A helical protein surface that mixes hydrophobic side chains with charged ones poses a chemical problem: a binder must cover the former without burying the latter away from water and polar partners. The site examined here, on the protein FliT from Methylobacter, was such a surface, and the binder was a 118-residue nanobody (VHH). All structures and all gains or losses in binding were computed, and none was checked by experiment.

Target sequence: MHTKADQLLDLTRAMLAAAQSDDWDEFELQEQQRSAMLDVIFGNQDDMESAKLYLADAIEQLLLIDQEITALISQQRDLASQELRHLKHARQGNKAYQIAADDPL

Starting nanobody: EVQLVESGGGVVQPGRSLRLSCAASGFFMLLSNMHWVRQAPGKGLEWIGNINPTGITDYNPSLKSLVTISRDDSTNTLYLQMNSLRAEDTAIYYCARGAGHLRPPIYWGKGTLVTVSS

Backbone model:
Amino acid sequence: MHTKADQLLDLTRAMLAAAQSDDWDEFELQEQQRSAMLDVIFGNQDDMESAKLYLADAIEQLLLIDQEITALISQQRDLASQELRHLKHARQGNKAYQIAADDPL
Amino acid sequence: EVQLVESGGGVVQPGRSLRLSCAASGFFMLLSNMHWVRQAPGKGLEWIGNINPTGITDYNPSLKSLVTISRDDSTNTLYLQMNSLRAEDTAIYYCARGAGHLRPPIYWGKGTLVTVSS
Repeated sequence: MHTKADQLLDLTRAMLAAAQSDDWDEFELQEQQRSAMLDVIFGNQDDMESAKLYLADAIEQLLLIDQEITALISQQRDLASQELRHLKHARQGNKAYQIAADDPL
Repeated sequence: EVQLVESGGGVVQPGRSLRLSCAASGFFMLLSNMHWVRQAPGKGLEWIGNINPTGITDYNPSLKSLVTISRDDSTNTLYLQMNSLRAEDTAIYYCARGAGHLRPPIYWGKGTLVTVSS
């Protein structure tokens, strides 16, 4: 639990658990912590190649977990896109609604 | 220091294709969500799409058939391929580093101007 590799993987697993529970506020909190840690680890150009080698296994595992996270996010976006289509059809008879479903901001 | 430098812009004729590049330094791009965003004269920012750390892309539905985002992690370079360019594609194109899967980008390049003009 105390190595940088263990910490990165613990944060990544917490992100996955939050995503699986639809707790997107917790997901973003955990991802912010992971991103800050990654910037510390890889922000020093002199140490970057050593850090890549030292953390290679953890990075590989992290990317596999992030693939699962991406699938969950894509499912959520698919549901929003389906709702946008329903609103588009309703909007053709009613001008009450406008949604920007494709902007991550 | 995080640095993003866009290139490949210029004047291009309608109907042509153009590939923009973004050279990234000061961070490990493989582990970052990367975005392309544009701003046409007198208009707001328009998100083009992103590519996540696993290489999966997501696009603005209105642009999806016209653009492709790719990355070369060995050179820390992000690409935007644009096809069938139109006058309305005239804009400053920005490369940006995301803060996370669901968060807006926090680091932006200075942009490269693309002018689509006959």

Residues were numbered sequentially along each chain, not by an antibody scheme, and all mutations were in the binder. Each variant was built on and compared with the reference, the best design up to that point, beginning with the starting nanobody.

The first variant combined F27Y in CDR1 with A99N in CDR3. F27 had only grazed target F42 and M48, and A99 target S35. The pair was a predicted regression from the reference. No reliable binding geometry emerged, so the loss could not be assigned to either of the more polar side chains.

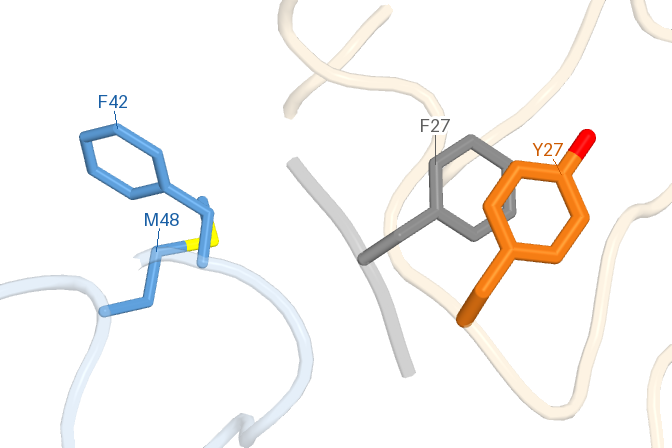
The F27Y site with target F42 and M48, showing the old side chain in gray, the new one in orange and target residues in blue. Here and below, any dashes link polar atoms that lie close in one sampled model; a bond that most other predictions lack is treated as absent in the text.

F28P replaced a CDR1 ring that lay against target F42 and K52. According to the prediction, it made the binder worse at holding the target. The new contacts were uncertain, but proline offers less hydrophobic surface and restricts the backbone, either of which may have mattered.

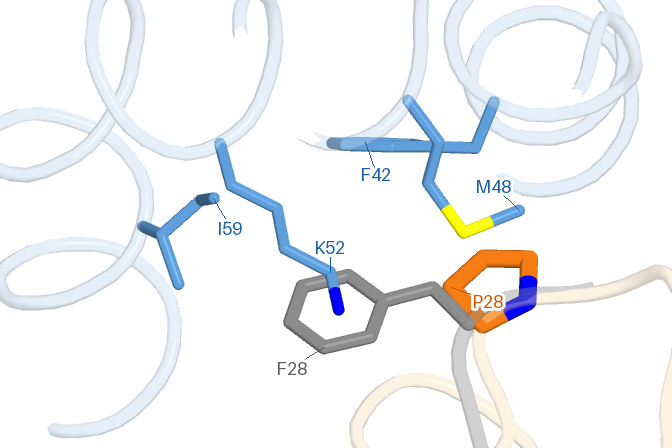
F28P with target F42, M48, K52 and I59.

G26H added a side chain where CDR1 had only brushed target F42 and G43. Predicted binding was stronger, and the variant became the reference. H26 formed a backbone hydrogen bond to target Q45, and binder F28 gained contact with target I59. Replacing a flexible glycine may have steadied the loop beside this hydrophobic patch.

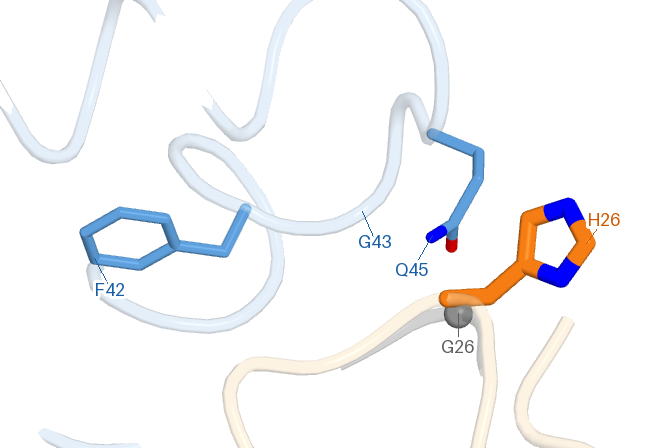
G26H with target F42, G43 and Q45, the old binder overlaid on the new pose.

L31W enlarged a CDR1 leucine that rested on target L38 and L63. The computed result was a large regression, with no dependable placement of the binder. The indole was probably too bulky for a space between helices that accommodated leucine.

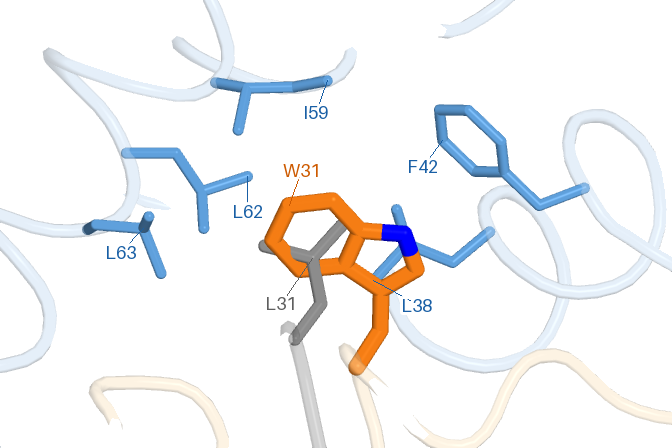
L31W among target L38, F42, I59, L62 and L63.

D58G in CDR2 was paired with P105G in CDR3. In the reference, D58 had no persistent target contact and P105 only skimmed target Y97. The pair was predicted to make the binder far worse at holding the target. No trustworthy pose was obtained, and the sparse original contacts did not explain the loss, although two glycines could have loosened the loops.

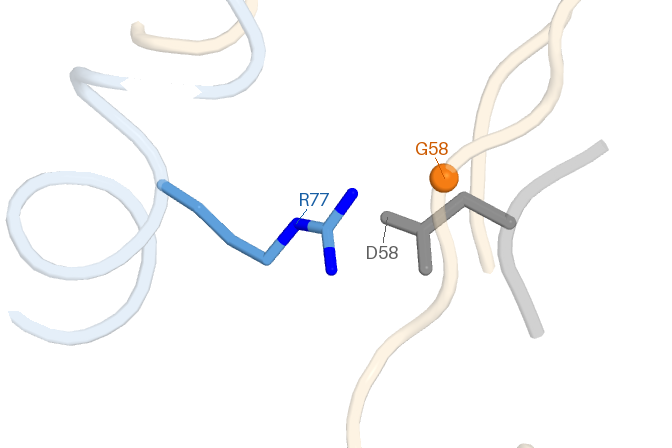
D58G with target R77.

F28V shrank the CDR1 residue that contacted target F42, K52 and I59. Modelled binding was weaker. Valine kept F42 and K52 and reached M48 but not I59, while binder T54 lost contact with target D66. The shorter side chain may have filled the patch less fully in this background.

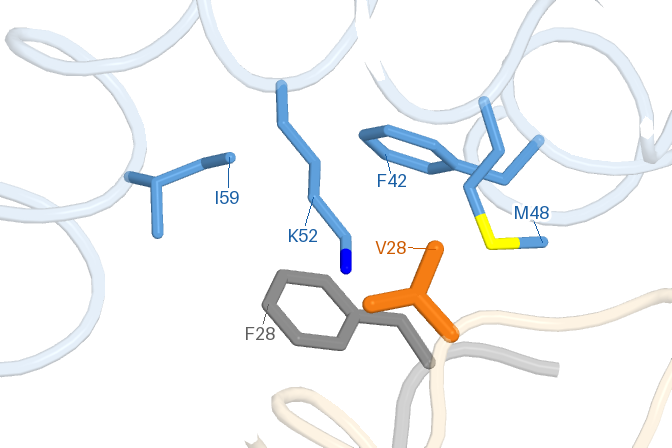
F28V with target F42, M48, K52 and I59.

T54N and I56S were introduced together in CDR2, where T54 lay against target D66 and Q67 and I56 lightly touched target T70. The variant was a predicted improvement, and both mutations were carried forward. N54 retained Q67, and S56 stayed in marginal contact with T70. Binder L45, P53 and P61 gained contacts with target R91, D66 and A80, respectively, while two CDR1 contacts and the hydrogen bond from binder N52 to target T70 disappeared. The benefit may have come from this redistribution, and neither mutation could be credited alone.

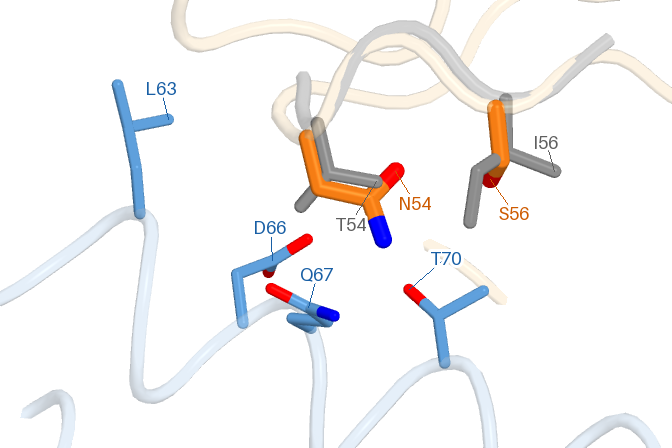
T54N and I56S with target L63, D66, Q67 and T70.

G100Y and H101R altered adjacent CDR3 residues. G100 had scarcely met target E31, whereas H101 nestled against target F27, I69 and I73 and hydrogen-bonded to E31 and D66. According to the prediction, the pair weakened the binder's hold. In a shifted pose, Y100 took over much of the histidine's site, and R101 contacted target W24 and I73 and formed a salt bridge with E28. Binder H26 lost its bond to target Q45, and L30 and L31 each lost a contact, suggesting that the new interactions did not repay the disturbance to CDR1.

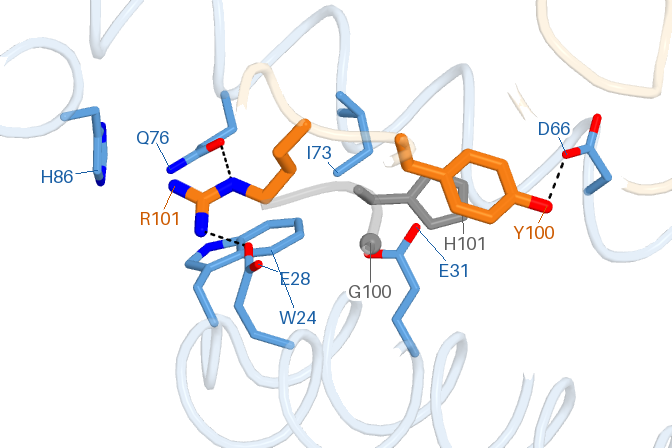
G100Y and H101R with target W24, E28, E31, D66 and I73.

H26G was combined with L102I in CDR3. H26 had supplied the backbone hydrogen bond to target Q45, and L102 had fitted against target W24, F27, E28, I73 and R77. Binding was predicted to be weaker. The binder moved, G26 lacked the bond, and I102 kept only I73. Both changes plausibly contributed, since glycine undid an earlier gain and isoleucine branches closer to the backbone than leucine.

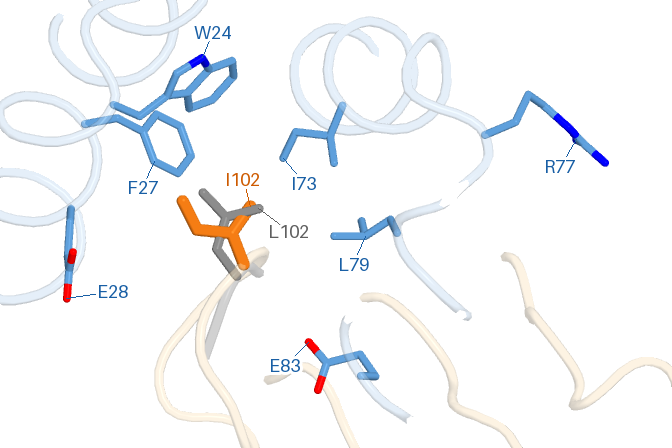
L102I with target W24, F27, E28, I73 and R77.

G100H and L102W placed aromatic rings in CDR3, replacing the glycine near target E31 and the leucine on the patch around target W24 and I73. The prediction was a large regression from the reference. The complex could not be modelled reliably; crowding by one or both rings was a possible cause.

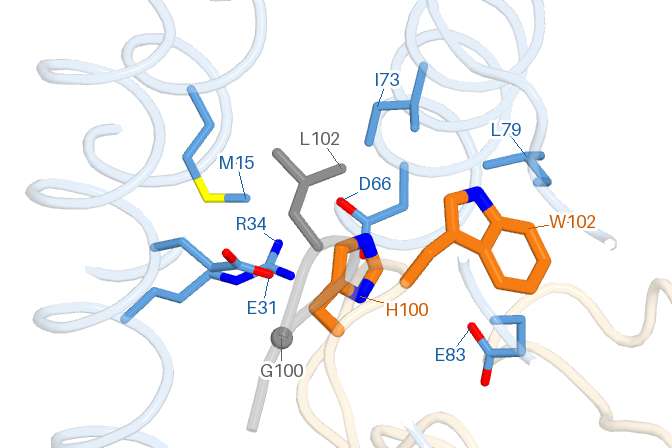
G100H and L102W with target M15, E31, R34, D66 and I73.

N54G removed the CDR2 side chain that leaned on target Q67. It made the binder better at holding the target in the prediction, and this variant became the reference. G54 formed backbone hydrogen bonds to target D66 and Q67. As the pose shifted, binder D58 gained a salt bridge with target R77 and some framework contacts were lost. Glycine probably allowed the main chain to approach the helix more closely.

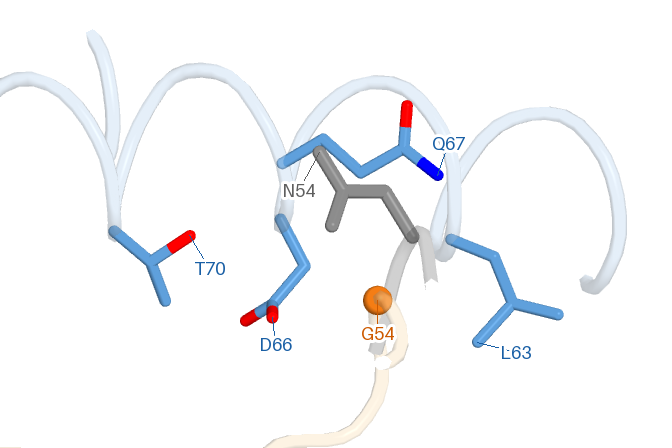
N54G with target L63, D66, Q67 and T70.

F28V was next combined with M29I. F28 lay on target F42 and K52, while M29 had no lasting target contact. Computed binding was stronger, and both mutations were retained. V28 added target M48, and I29 still made no steady contact. The binder repositioned, bringing its L31 onto target L62 and its framework D73 into a salt bridge with target K52. Because F28V alone had been unfavorable earlier, its effect may have depended on residue 29, the altered CDR2, or both.

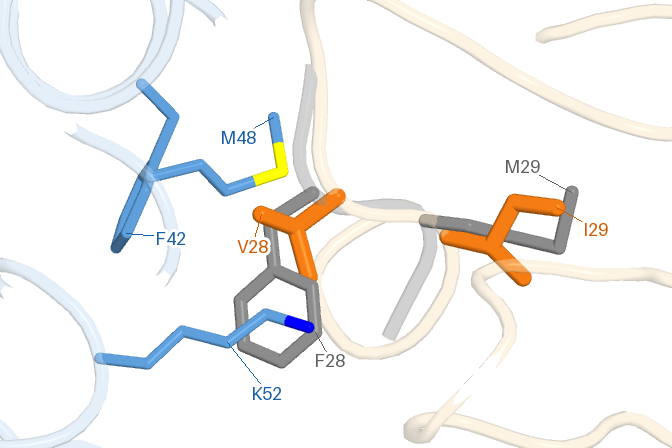
F28V and M29I with target F42, M48 and K52, the old binder overlaid on the new pose.

G54H replaced the glycine whose backbone bonded to target D66 and Q67. The modelled outcome was a large regression. H54 rested on Q67 without either bond, and in the displaced pose binder N52 and S56 lost their interactions with target T70. The ring likely held CDR2 away from the helix.

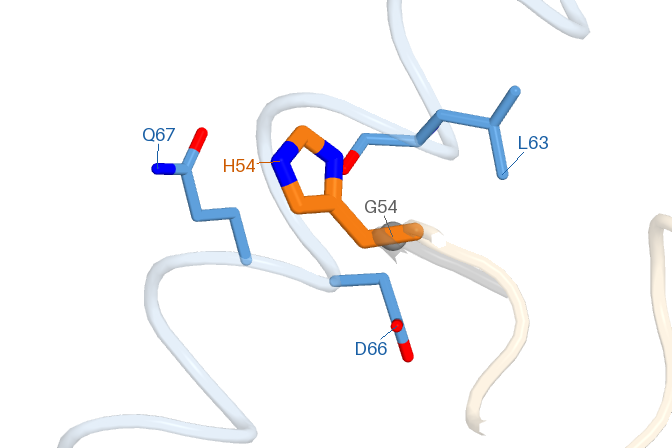
G54H with target L63, D66 and Q67.

P53N changed the neighboring proline, which sat against target D66. According to the prediction, the binder became far worse at holding the target. N53 contacted target L63 and hydrogen-bonded to D66, but the pose moved, binder G54 lost its own bond to D66, and N52 left target T70. Proline's rigidity may have organized the loop in a way that a new hydrogen bond could not replace.

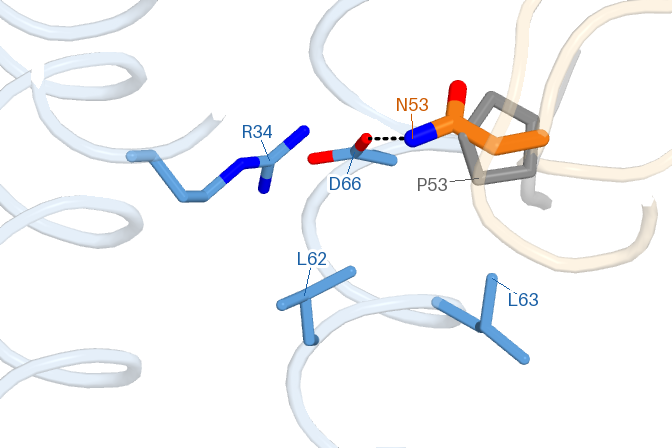
P53N with target R34, L62, L63 and D66.

G54L was paired with R103G in CDR3. G54 had bonded through its backbone to target D66 and Q67, and R103 had formed a salt bridge with target E28. Predicted binding was much weaker, and no credible pose was found. Added bulk in CDR2 and removal of the charge pair were both plausible causes, but were not separated.

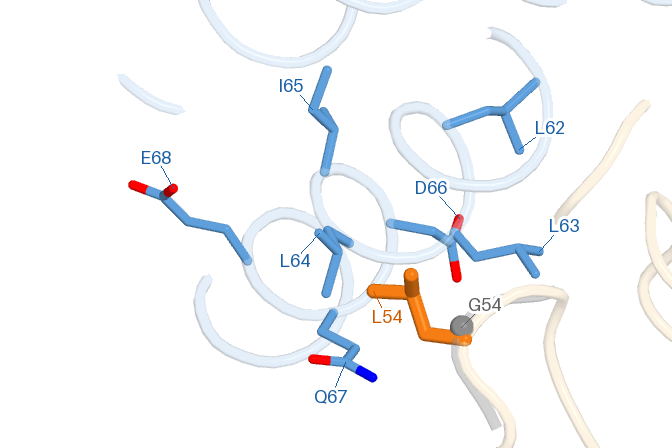
G54L overlaid on the earlier design's pose, with target L62 through E68.

L102M substituted an unbranched side chain for the leucine touching target W24, F27, E28 and I73. The prediction showed essentially no change from the reference, which was kept. With a shift in pose, M102 retained all but I73, suggesting that a flexible hydrophobic residue of similar size could serve here.

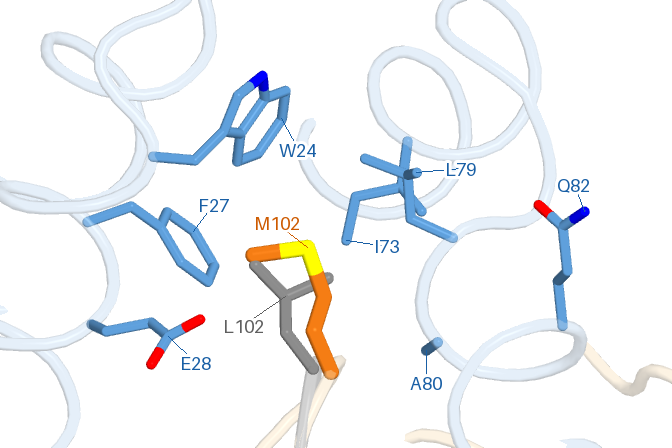
L102M with target W24, F27, E28 and I73.

H26F replaced the histidine that hydrogen-bonded to the backbone of target G43 and, through its own backbone, to target Q45. The binder was predicted to hold the target about as well as before, and H26 was kept. The pose shifted, and F26 preserved the Q45 bond while lying against that residue. The side-chain bond to G43 therefore appeared replaceable.

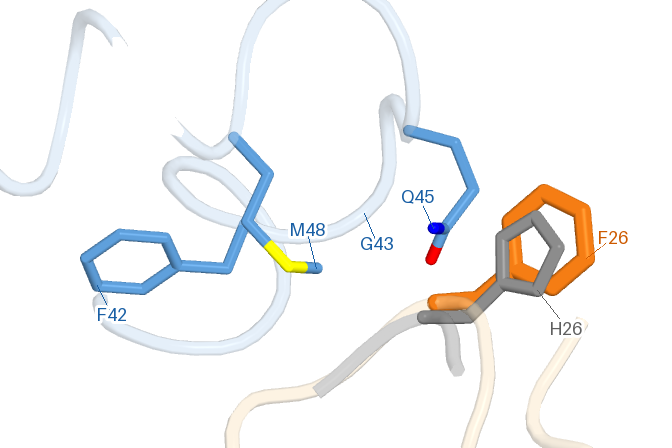
H26F with target F42, G43, Q45 and M48.

P104N altered a CDR3 proline in contact with target H86. Expected binding was about the same, and the reference stood. In the adjusted pose N104 only grazed target Q98 and I99, implying that the H86 contact contributed little.

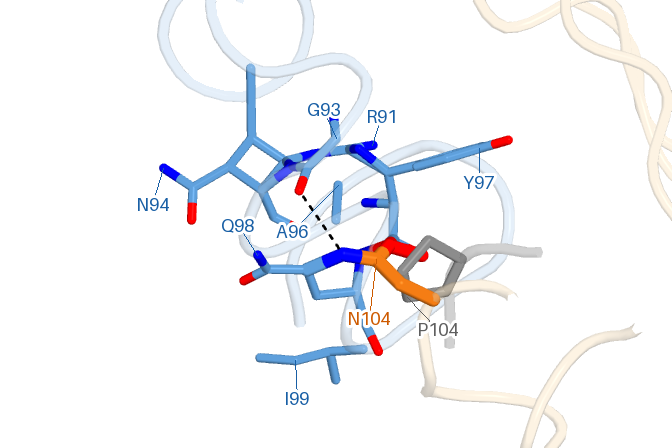
P104N with target A96, Y97, Q98 and I99.

The best design overall carried G26H, F28V, M29I, T54G (by way of asparagine) and I56S. It was predicted to bind far better than the starting nanobody, and its interface was modelled with confidence.

Final nanobody: EVQLVESGGGVVQPGRSLRLSCAASHFVILLSNMHWVRQAPGKGLEWIGNINPGGSTDYNPSLKSLVTISRDDSTNTLYLQMNSLRAEDTAIYYCARGAGHLRPPIYWGKGTLVTVSS

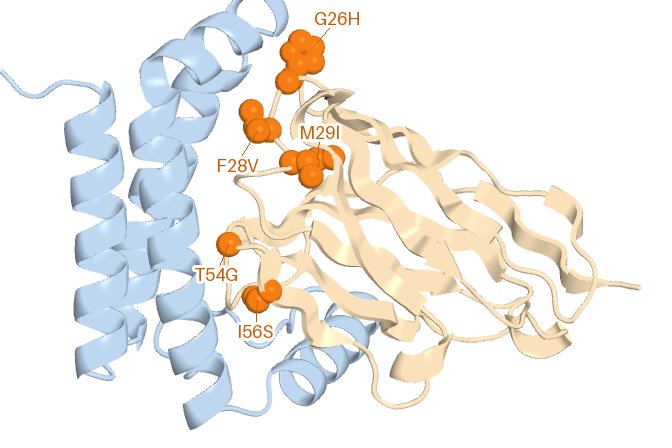
The final complex, with the target in pale blue, the binder in pale orange and side chains that differ from the start as orange spheres.

The predictions favored a binder that covered two hydrophobic patches with moderately sized side chains. In CDR1, V28 and L31 covered the patch around target L38, F42, M48, I59 and L62, although valine was favored only alongside I29 and the remodelled CDR2. In CDR3, leucine or methionine at 102 covered target W24 and F27, while H101 combined nonpolar contact with hydrogen bonds to target E31 and D66. Charges were matched around these patches, with binder R97, R103 and D73 paired to target D39, E28 and K52, though none of those pairs was tested alone.

The predictions also favored backbone hydrogen bonding. Histidine or phenylalanine at binder position 26 supported the bond to target Q45, and proline at 53 followed by glycine at 54 set CDR2 against target D66 and Q67, with S56 bonding to target T70. They disfavored tryptophan at 31, proline at 28, bulk at 54 and asparagine in place of P53, as well as the paired changes that enlarged residue 100 and a neighbor or put glycines at 58 and 105. At this site, a close fit of the loops appeared to matter more than larger side chains.